# Minibinder mutants against a DjlA-domain protein

Our target was the bacterial co-chaperone DjlA N-terminal domain-containing protein.

Target sequence: MTTENLQIISDMIAMAKADSHLHEREYHFILEVAKRLEISKEAVDELIENPLQEMVFSTELQRITQFHRLLLVMNVDEQTHFIEIDALRNYGLKLGIRPEAVEQILGEMGNYDGKLIPSERLVEIFKRFYN

Starting binder: SEVSDRLMALYLAFLFGFPERLNKIYEALERGDYDEMERQADKIETDDPFQRRALREFRRAIRRAR

This is the structural model for those sequences.
Amino acid sequence: MTTENLQIISDMIAMAKADSHLHEREYHFILEVAKRLEISKEAVDELIENPLQEMVFSTELQRITQFHRLLLVMNVDEQTHFIEIDALRNYGLKLGIRPEAVEQILGEMGNYDGKLIPSERLVEIFKRFYN
Amino acid sequence: SEVSDRLMALYLAFLFGFPERLNKIYEALERGDYDEMERQADKIETDDPFQRRALREFRRAIRRAR
Repeated sequence: MTTENLQIISDMIAMAKADSHLHEREYHFILEVAKRLEISKEAVDELIENPLQEMVFSTELQRITQFHRLLLVMNVDEQTHFIEIDALRNYGLKLGIRPEAVEQILGEMGNYDGKLIPSERLVEIFKRFYN
Repeated sequence: SEVSDRLMALYLAFLFGFPERLNKIYEALERGDYDEMERQADKIETDDPFQRRALREFRRAIRRAR
């Protein structure tokens, strides 16, 4: 349980640092998420220096939820760069998400304000690739 | 199934809250324990209209599957 929450934050940090910088808006966003997961600022700061690299998400629902969290981190300041998109693709593969679903999400997100694809649309996309 | 689809929608609607409770619901679904799924869903409280709709539709799916 706590291990899952720590991995959630660690992956968000890694995604935010894909371009080698942890920007202030991304750090603040990650701290707000950590607060909701009952993870201290001190623990977040330790994870910045010592990332976790284990697969703790045992179910497909945990994995797609984590992918969605990383998508939000990537789009926090509405400036999406090729390095961040490539990092998200690689993370999707690591999470075991079908490449076709990842590409459809990336292709559609530009149709929405702030590149924030609605949860209902994500359900539709993931359903197509469960089978 | 409709229940599993609506559970996916719950996970995505509650990205930053209730991971332990949602995981308990998932385990209950694997056991076919619809009473436990409903019990755990009833403990989720939210003021967000989007999350309320996702919960309402999940509870409806449970009732249809019984």

Every structure and binding effect here was a computational prediction, plausible perhaps, but never measured.

## 1. p.Leu12Tyr

We began in the binder's first helix, where Leu12 nestled against target His68, Leu122 and Val123. The thing to know about p.Leu12Tyr is that it weakened the predicted interaction. The mutant could not be placed reliably on the target; perhaps tyrosine was too bulky here.

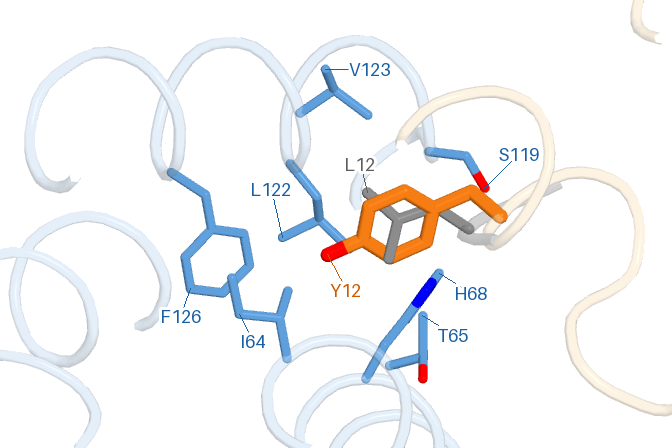
Mutation p.Leu12Tyr near target His68, Leu122 and Val123, with the old side chain gray, the new one orange and target residues blue. Dashes in these pictures mark polar contacts in a single prediction; only those that persist from model to model count as bonds in the text.

## 2. p.Phe16Glu

Next came binder Phe16, reaching from a loop to target Phe29, Val33, Arg69 and Leu72. Under p.Phe16Glu, predicted affinity went down. No dependable complex emerged, but a carboxylate would presumably be costly to bury in this largely oily patch, even beside an arginine.

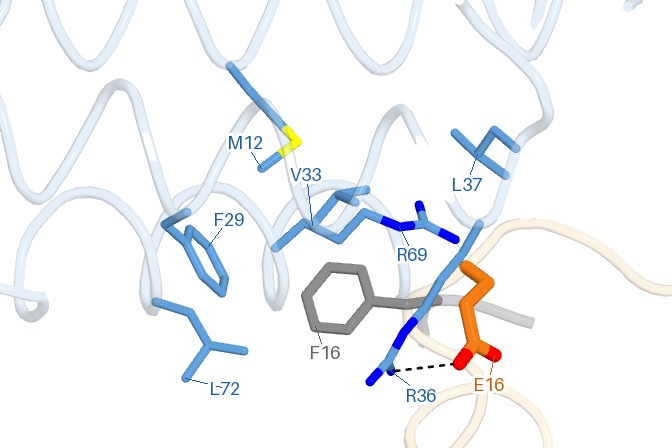
Mutation p.Phe16Glu with target Phe29, Val33, Arg69 and Leu72.

## 3. p.Asp5Asn

Back in the first helix, binder Asp5 formed a salt bridge with target Lys127. Once p.Asp5Asn was introduced, the modelled interaction weakened. The binder's position became uncertain. Asparagine has roughly aspartate's shape without its charge, so the charge was probably what mattered.

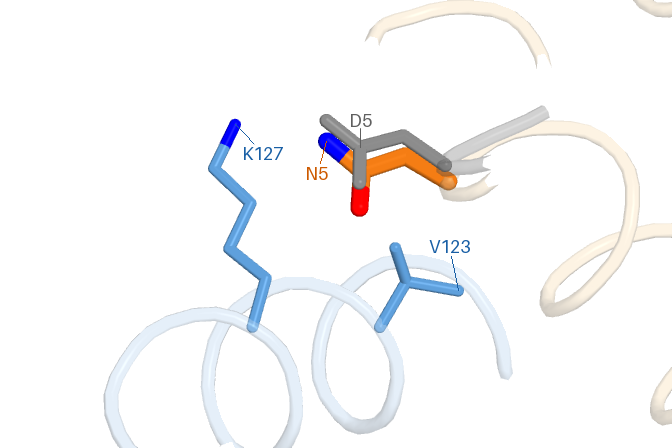
Mutation p.Asp5Asn beside target Val123 and Lys127.

## 4. p.Tyr11Leu

Further along that helix, binder Tyr11 rested on target Leu61. The effect of p.Tyr11Leu was unfavorable for predicted binding. We had no trustworthy arrangement to inspect, though the result suggested that hydrophobicity alone could not replace the broad aromatic ring.

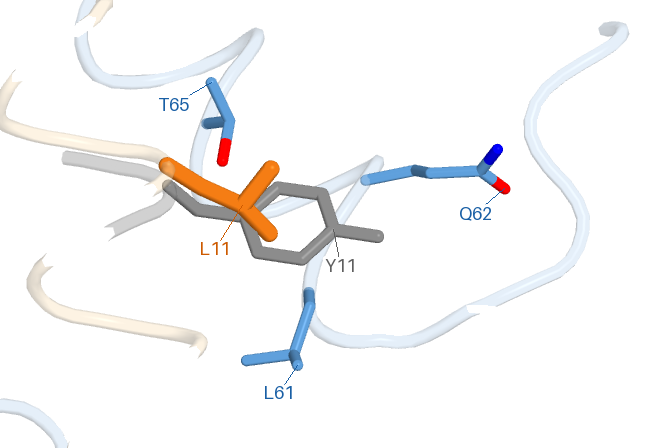
Mutation p.Tyr11Leu with target Leu61, Gln62 and Thr65.

## 5. p.Tyr11Glu

What about a charge in place of that same tyrosine on target Leu61? Expected affinity after p.Tyr11Glu was reduced. The binding geometry was unresolved; glutamate likely made a poor partner for leucine's hydrocarbon side chain.

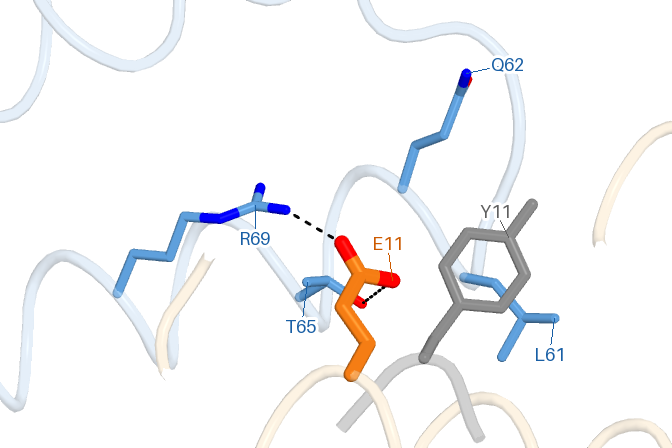
Mutation p.Tyr11Glu near target Leu61, Thr65 and Arg69.

## 6. p.Phe16Leu

This mutant put leucine where binder Phe16 met target Phe29, Val33, Arg69 and Leu72. Carrying p.Phe16Leu, the binder was predicted to bind less readily. It found no convincing placement. Leucine kept the oily character but may have lacked the ring's reach and flat face.

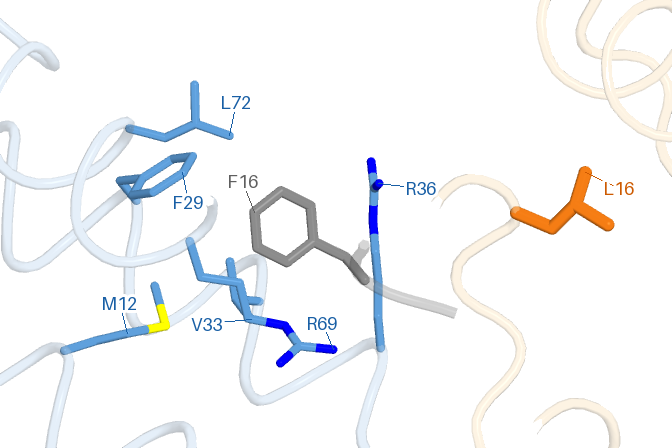
Mutation p.Phe16Leu, overlaid on the parent's pose, with target Phe29, Val33 and Leu72.

## 7. p.Pro19Tyr

At the start of the second helix, binder Pro19 touched target Leu37. What p.Pro19Tyr did was weaken the computed interaction. Tyrosine's contacts could not be assigned with confidence. Proline restricts the backbone and often suits a helix's first turn, so that rigidity may have been missed.

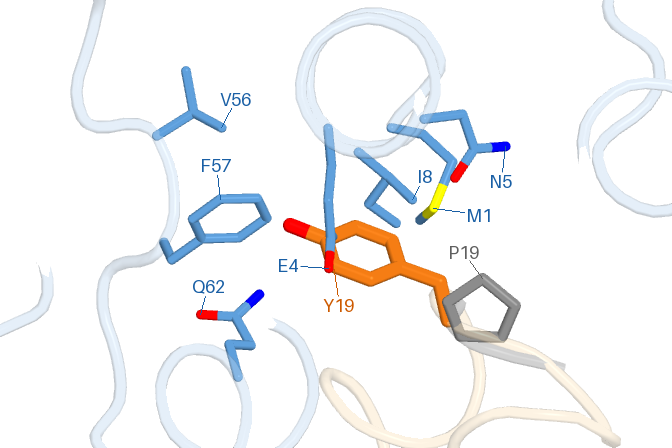
Mutation p.Pro19Tyr, overlaid on the parent's pose, near target Glu4, Asn5 and Ile8.

## 8. p.Ser4Lys

Binder Ser4, early in the first helix, had no consistent partner on the target. Under p.Ser4Lys, predicted affinity went up sharply. Lys4 formed a salt bridge with target Glu60, presumably because it offered both the length and the positive charge that serine lacked. This mutant became the parent sequence.

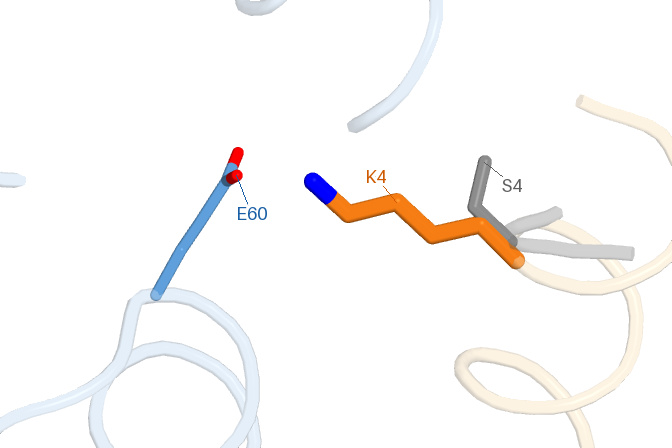
Mutation p.Ser4Lys with target Glu60.

## 9. p.Tyr11Met

With Lys4 in place, we returned to binder Tyr11, still lying against target Leu61. Once p.Tyr11Met was introduced, the predicted interaction weakened greatly. No reliable complex was obtained. Leucine, glutamate and now methionine had all fallen short, suggesting a need for tyrosine's ring, its hydroxyl or both.

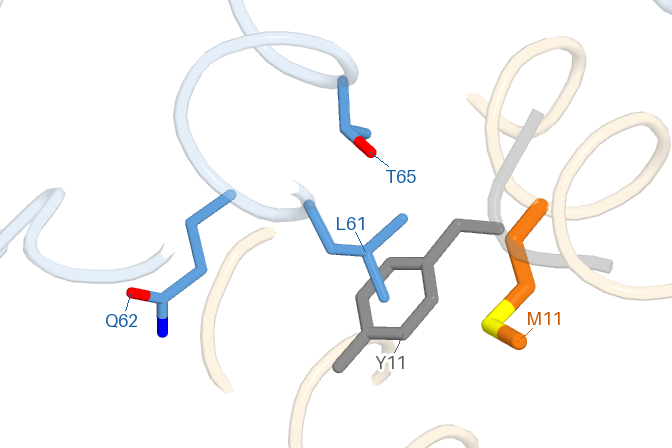
Mutation p.Tyr11Met beside target Leu61, Gln62 and Thr65.

## 10. p.Phe16Leu

In this parent sequence, binder Phe16 touched target Met12 as well as Phe29, Val33, Arg69 and Leu72. Here the effect of p.Phe16Leu was strongly unfavorable for modelled binding. Placement was again uncertain. Apparently Lys4 could not compensate for a smaller side chain in this hydrophobic patch.

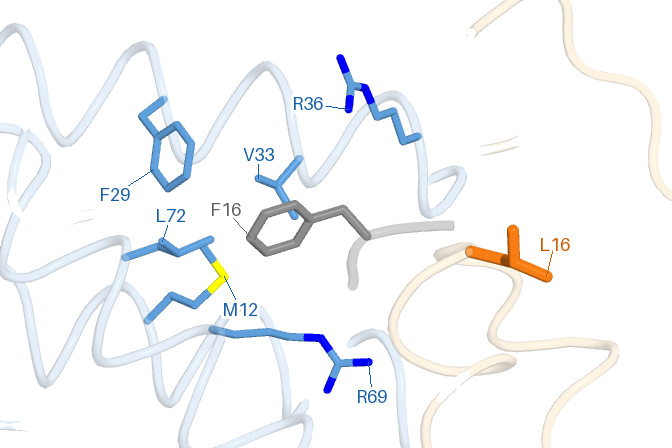
Mutation p.Phe16Leu, superimposed on the parent's pose, with target Met12, Phe29 and Val33.

## 11. p.Asn23Leu

In the second helix, binder Asn23 hydrogen-bonded to target Glu4 and leaned on Gln62. Computed affinity after p.Asn23Leu was reduced. Leucine only grazed target Thr59 and Gln62, and its side chain could not hydrogen-bond. That loss seemingly outweighed new contacts from binder Tyr11 to target Gln62 and binder Leu12 to target Ser119.

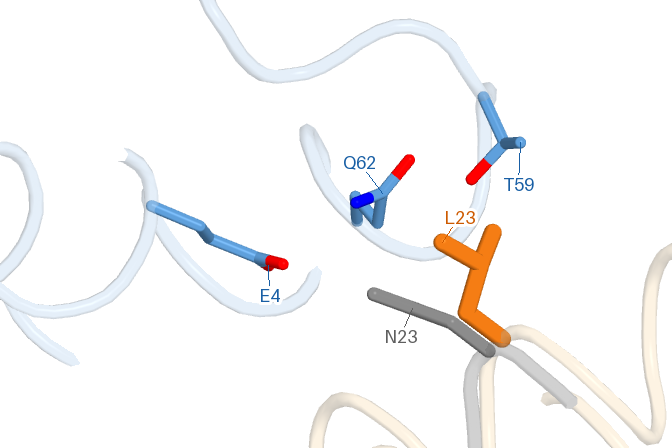
Mutation p.Asn23Leu with target Glu4, Thr59 and Gln62.

## 12. p.Leu15Ala

In the binder's loop, Leu15 lay against target Thr65, His68, Arg69 and Leu72, while its backbone hydrogen-bonded to Arg69. Carrying p.Leu15Ala, the binder was expected to bind far more readily.

Alanine gave up the packing but kept the backbone bond, and binder Asn23 gained a hydrogen bond to target Gln62. The contacts did not fully explain so large a gain; possibly the smaller residue let the loop settle more comfortably. Ala15 joined Lys4 in the parent sequence.

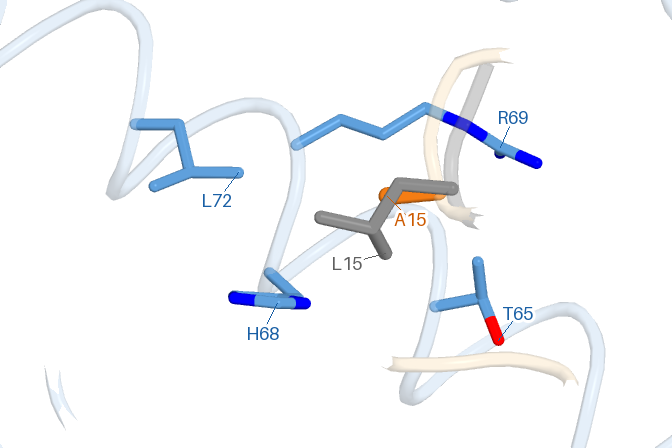
Mutation p.Leu15Ala near target Thr65, His68, Arg69 and Leu72.

## 13. p.Met8Tyr

Binder Met8, in the first helix, sat among target Leu61, Val123 and Phe126. The point about p.Met8Tyr is that it greatly weakened the predicted interaction. Yet tyrosine hydrogen-bonded to target Glu60 and touched Leu61, Ile64 and Val123, though no longer Phe126. Flexible methionine may have fitted this nonpolar surface better than a rigid ring.

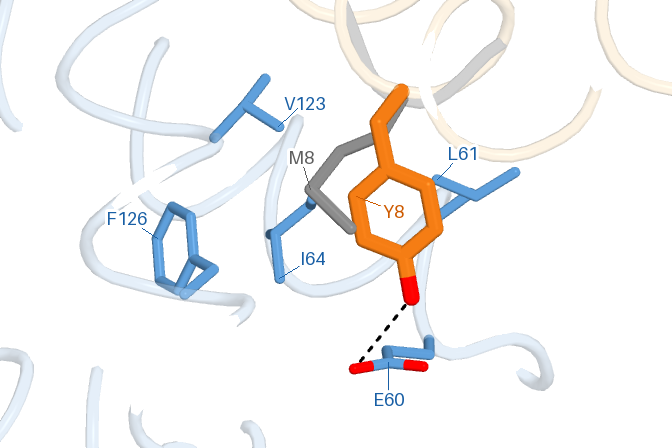
Mutation p.Met8Tyr with target Glu60, Leu61, Val123 and Phe126.

## 14. p.Phe18Pro

Binder Phe18, in the loop just before the second helix, made no lasting target contact. Under p.Phe18Pro, modelled affinity went up.

Proline merely brushed target Arg36 and Leu37, but its neighbors changed partners: binder Pro19 moved from target Leu37 to Glu4, and binder Glu20 gained a hydrogen bond to target Asn5. The benefit was probably indirect, with a stiffer loop repositioning the helix's start. Pro18 was carried into the parent sequence.

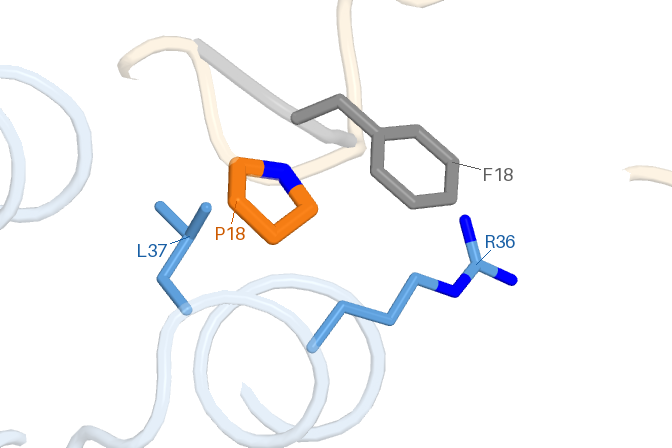
Mutation p.Phe18Pro beside target Arg36 and Leu37.

## 15. p.Arg6Glu

By now, Arg6 in the binder's first helix formed a salt bridge with target Glu120. Once p.Arg6Glu was introduced, the computed interaction weakened severely. The mutant had no well-defined position on the target. Reversing the charge likely turned attraction into repulsion.

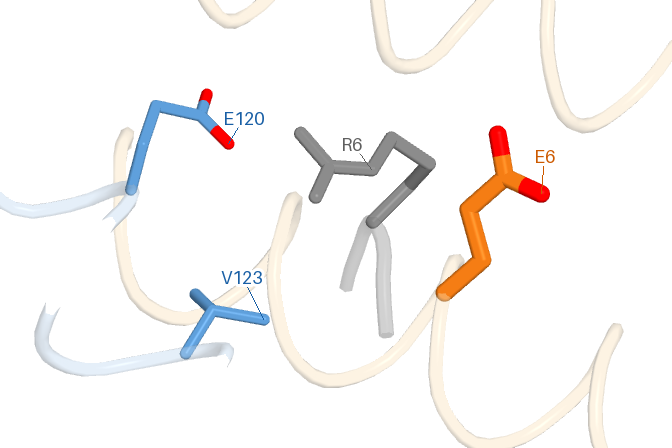
Mutation p.Arg6Glu, overlaid on the parent's pose, with target Glu120 and Val123.

## 16. p.Leu12Glu

We came back to binder Leu12, now tucked against target His68 and Leu122. The effect of p.Leu12Glu was highly unfavorable for predicted binding.

Glutamate hydrogen-bonded to target His68 and touched Val123, while binder Glu20 reached target Thr2. However, binder Arg6 lost its bridge to target Glu120, and binder Met8 lost target Ile64. The new hydrogen bond probably could not repay those losses and the cost of burying a charge.

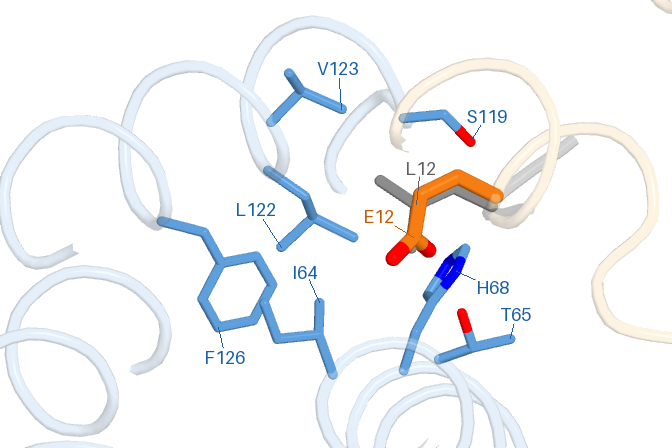
Mutation p.Leu12Glu near target His68, Leu122 and Val123.

## 17. p.Lys4Tyr

Binder Lys4 paired with target Glu60 and also rested on Tyr130. Predicted affinity after p.Lys4Tyr was essentially unchanged. Tyrosine hydrogen-bonded to target Glu60 and contacted Leu61 and Tyr130, while binder Asp5 lost its hydrogen bond to target Tyr130 and binder Asn23 its packing against target Gln62. Gains and losses may have cancelled, and the parent sequence kept lysine.

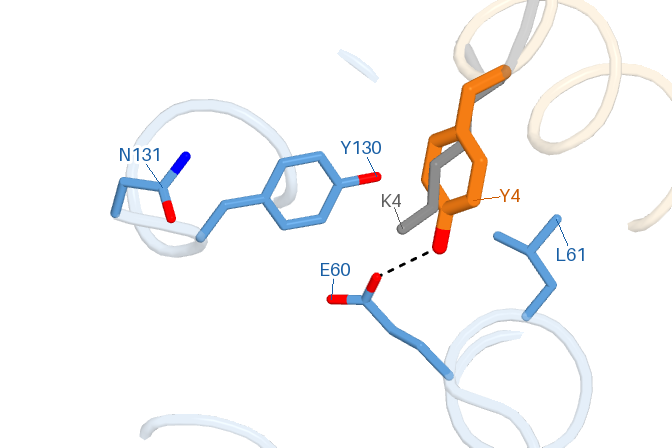
Mutation p.Lys4Tyr with target Glu60, Leu61 and Tyr130.

## What the predictions favored

The best design was p.Ser4Lys/p.Leu15Ala/p.Phe18Pro, predicted to bind far better than the starting binder.

Final sequence: SEVKDRLMALYLAFAFGPPERLNKIYEALERGDYDEMERQADKIETDDPFQRRALREFRRAIRRAR

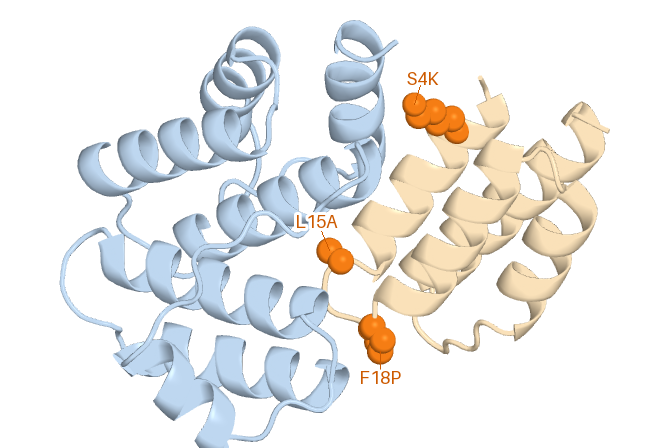
The whole final complex, with the target pale blue, the binder pale orange and side chains differing from the start as orange spheres.

So what did this target want? The predictions favored a closely fitted hydrophobic center: binder Met8 against target Leu61, Val123 and Phe126; binder Tyr11 on target Leu61; binder Leu12 against target His68 and Leu122; and binder Phe16 in the patch around target Phe29 and Val33.

Around that center, they favored complementary charges, with binder Lys4, Asp5 and Arg6 facing target Glu60, Lys127 and Glu120, respectively, although a hydrogen-bonding tyrosine served about as well at position 4. They also preferred polar Asn23 on the binder opposite target Glu4 and Gln62, and a binder loop with small Ala15 and rigid Pro18, followed by Pro19.

The things to avoid in the binder, by these predictions, were tyrosine at 8, 12 or 19, glutamate at 6, 11, 12 or 16, and nonaromatic replacements at 11 or 16, along with giving up the charge at 5 or the hydrogen bonding at 23.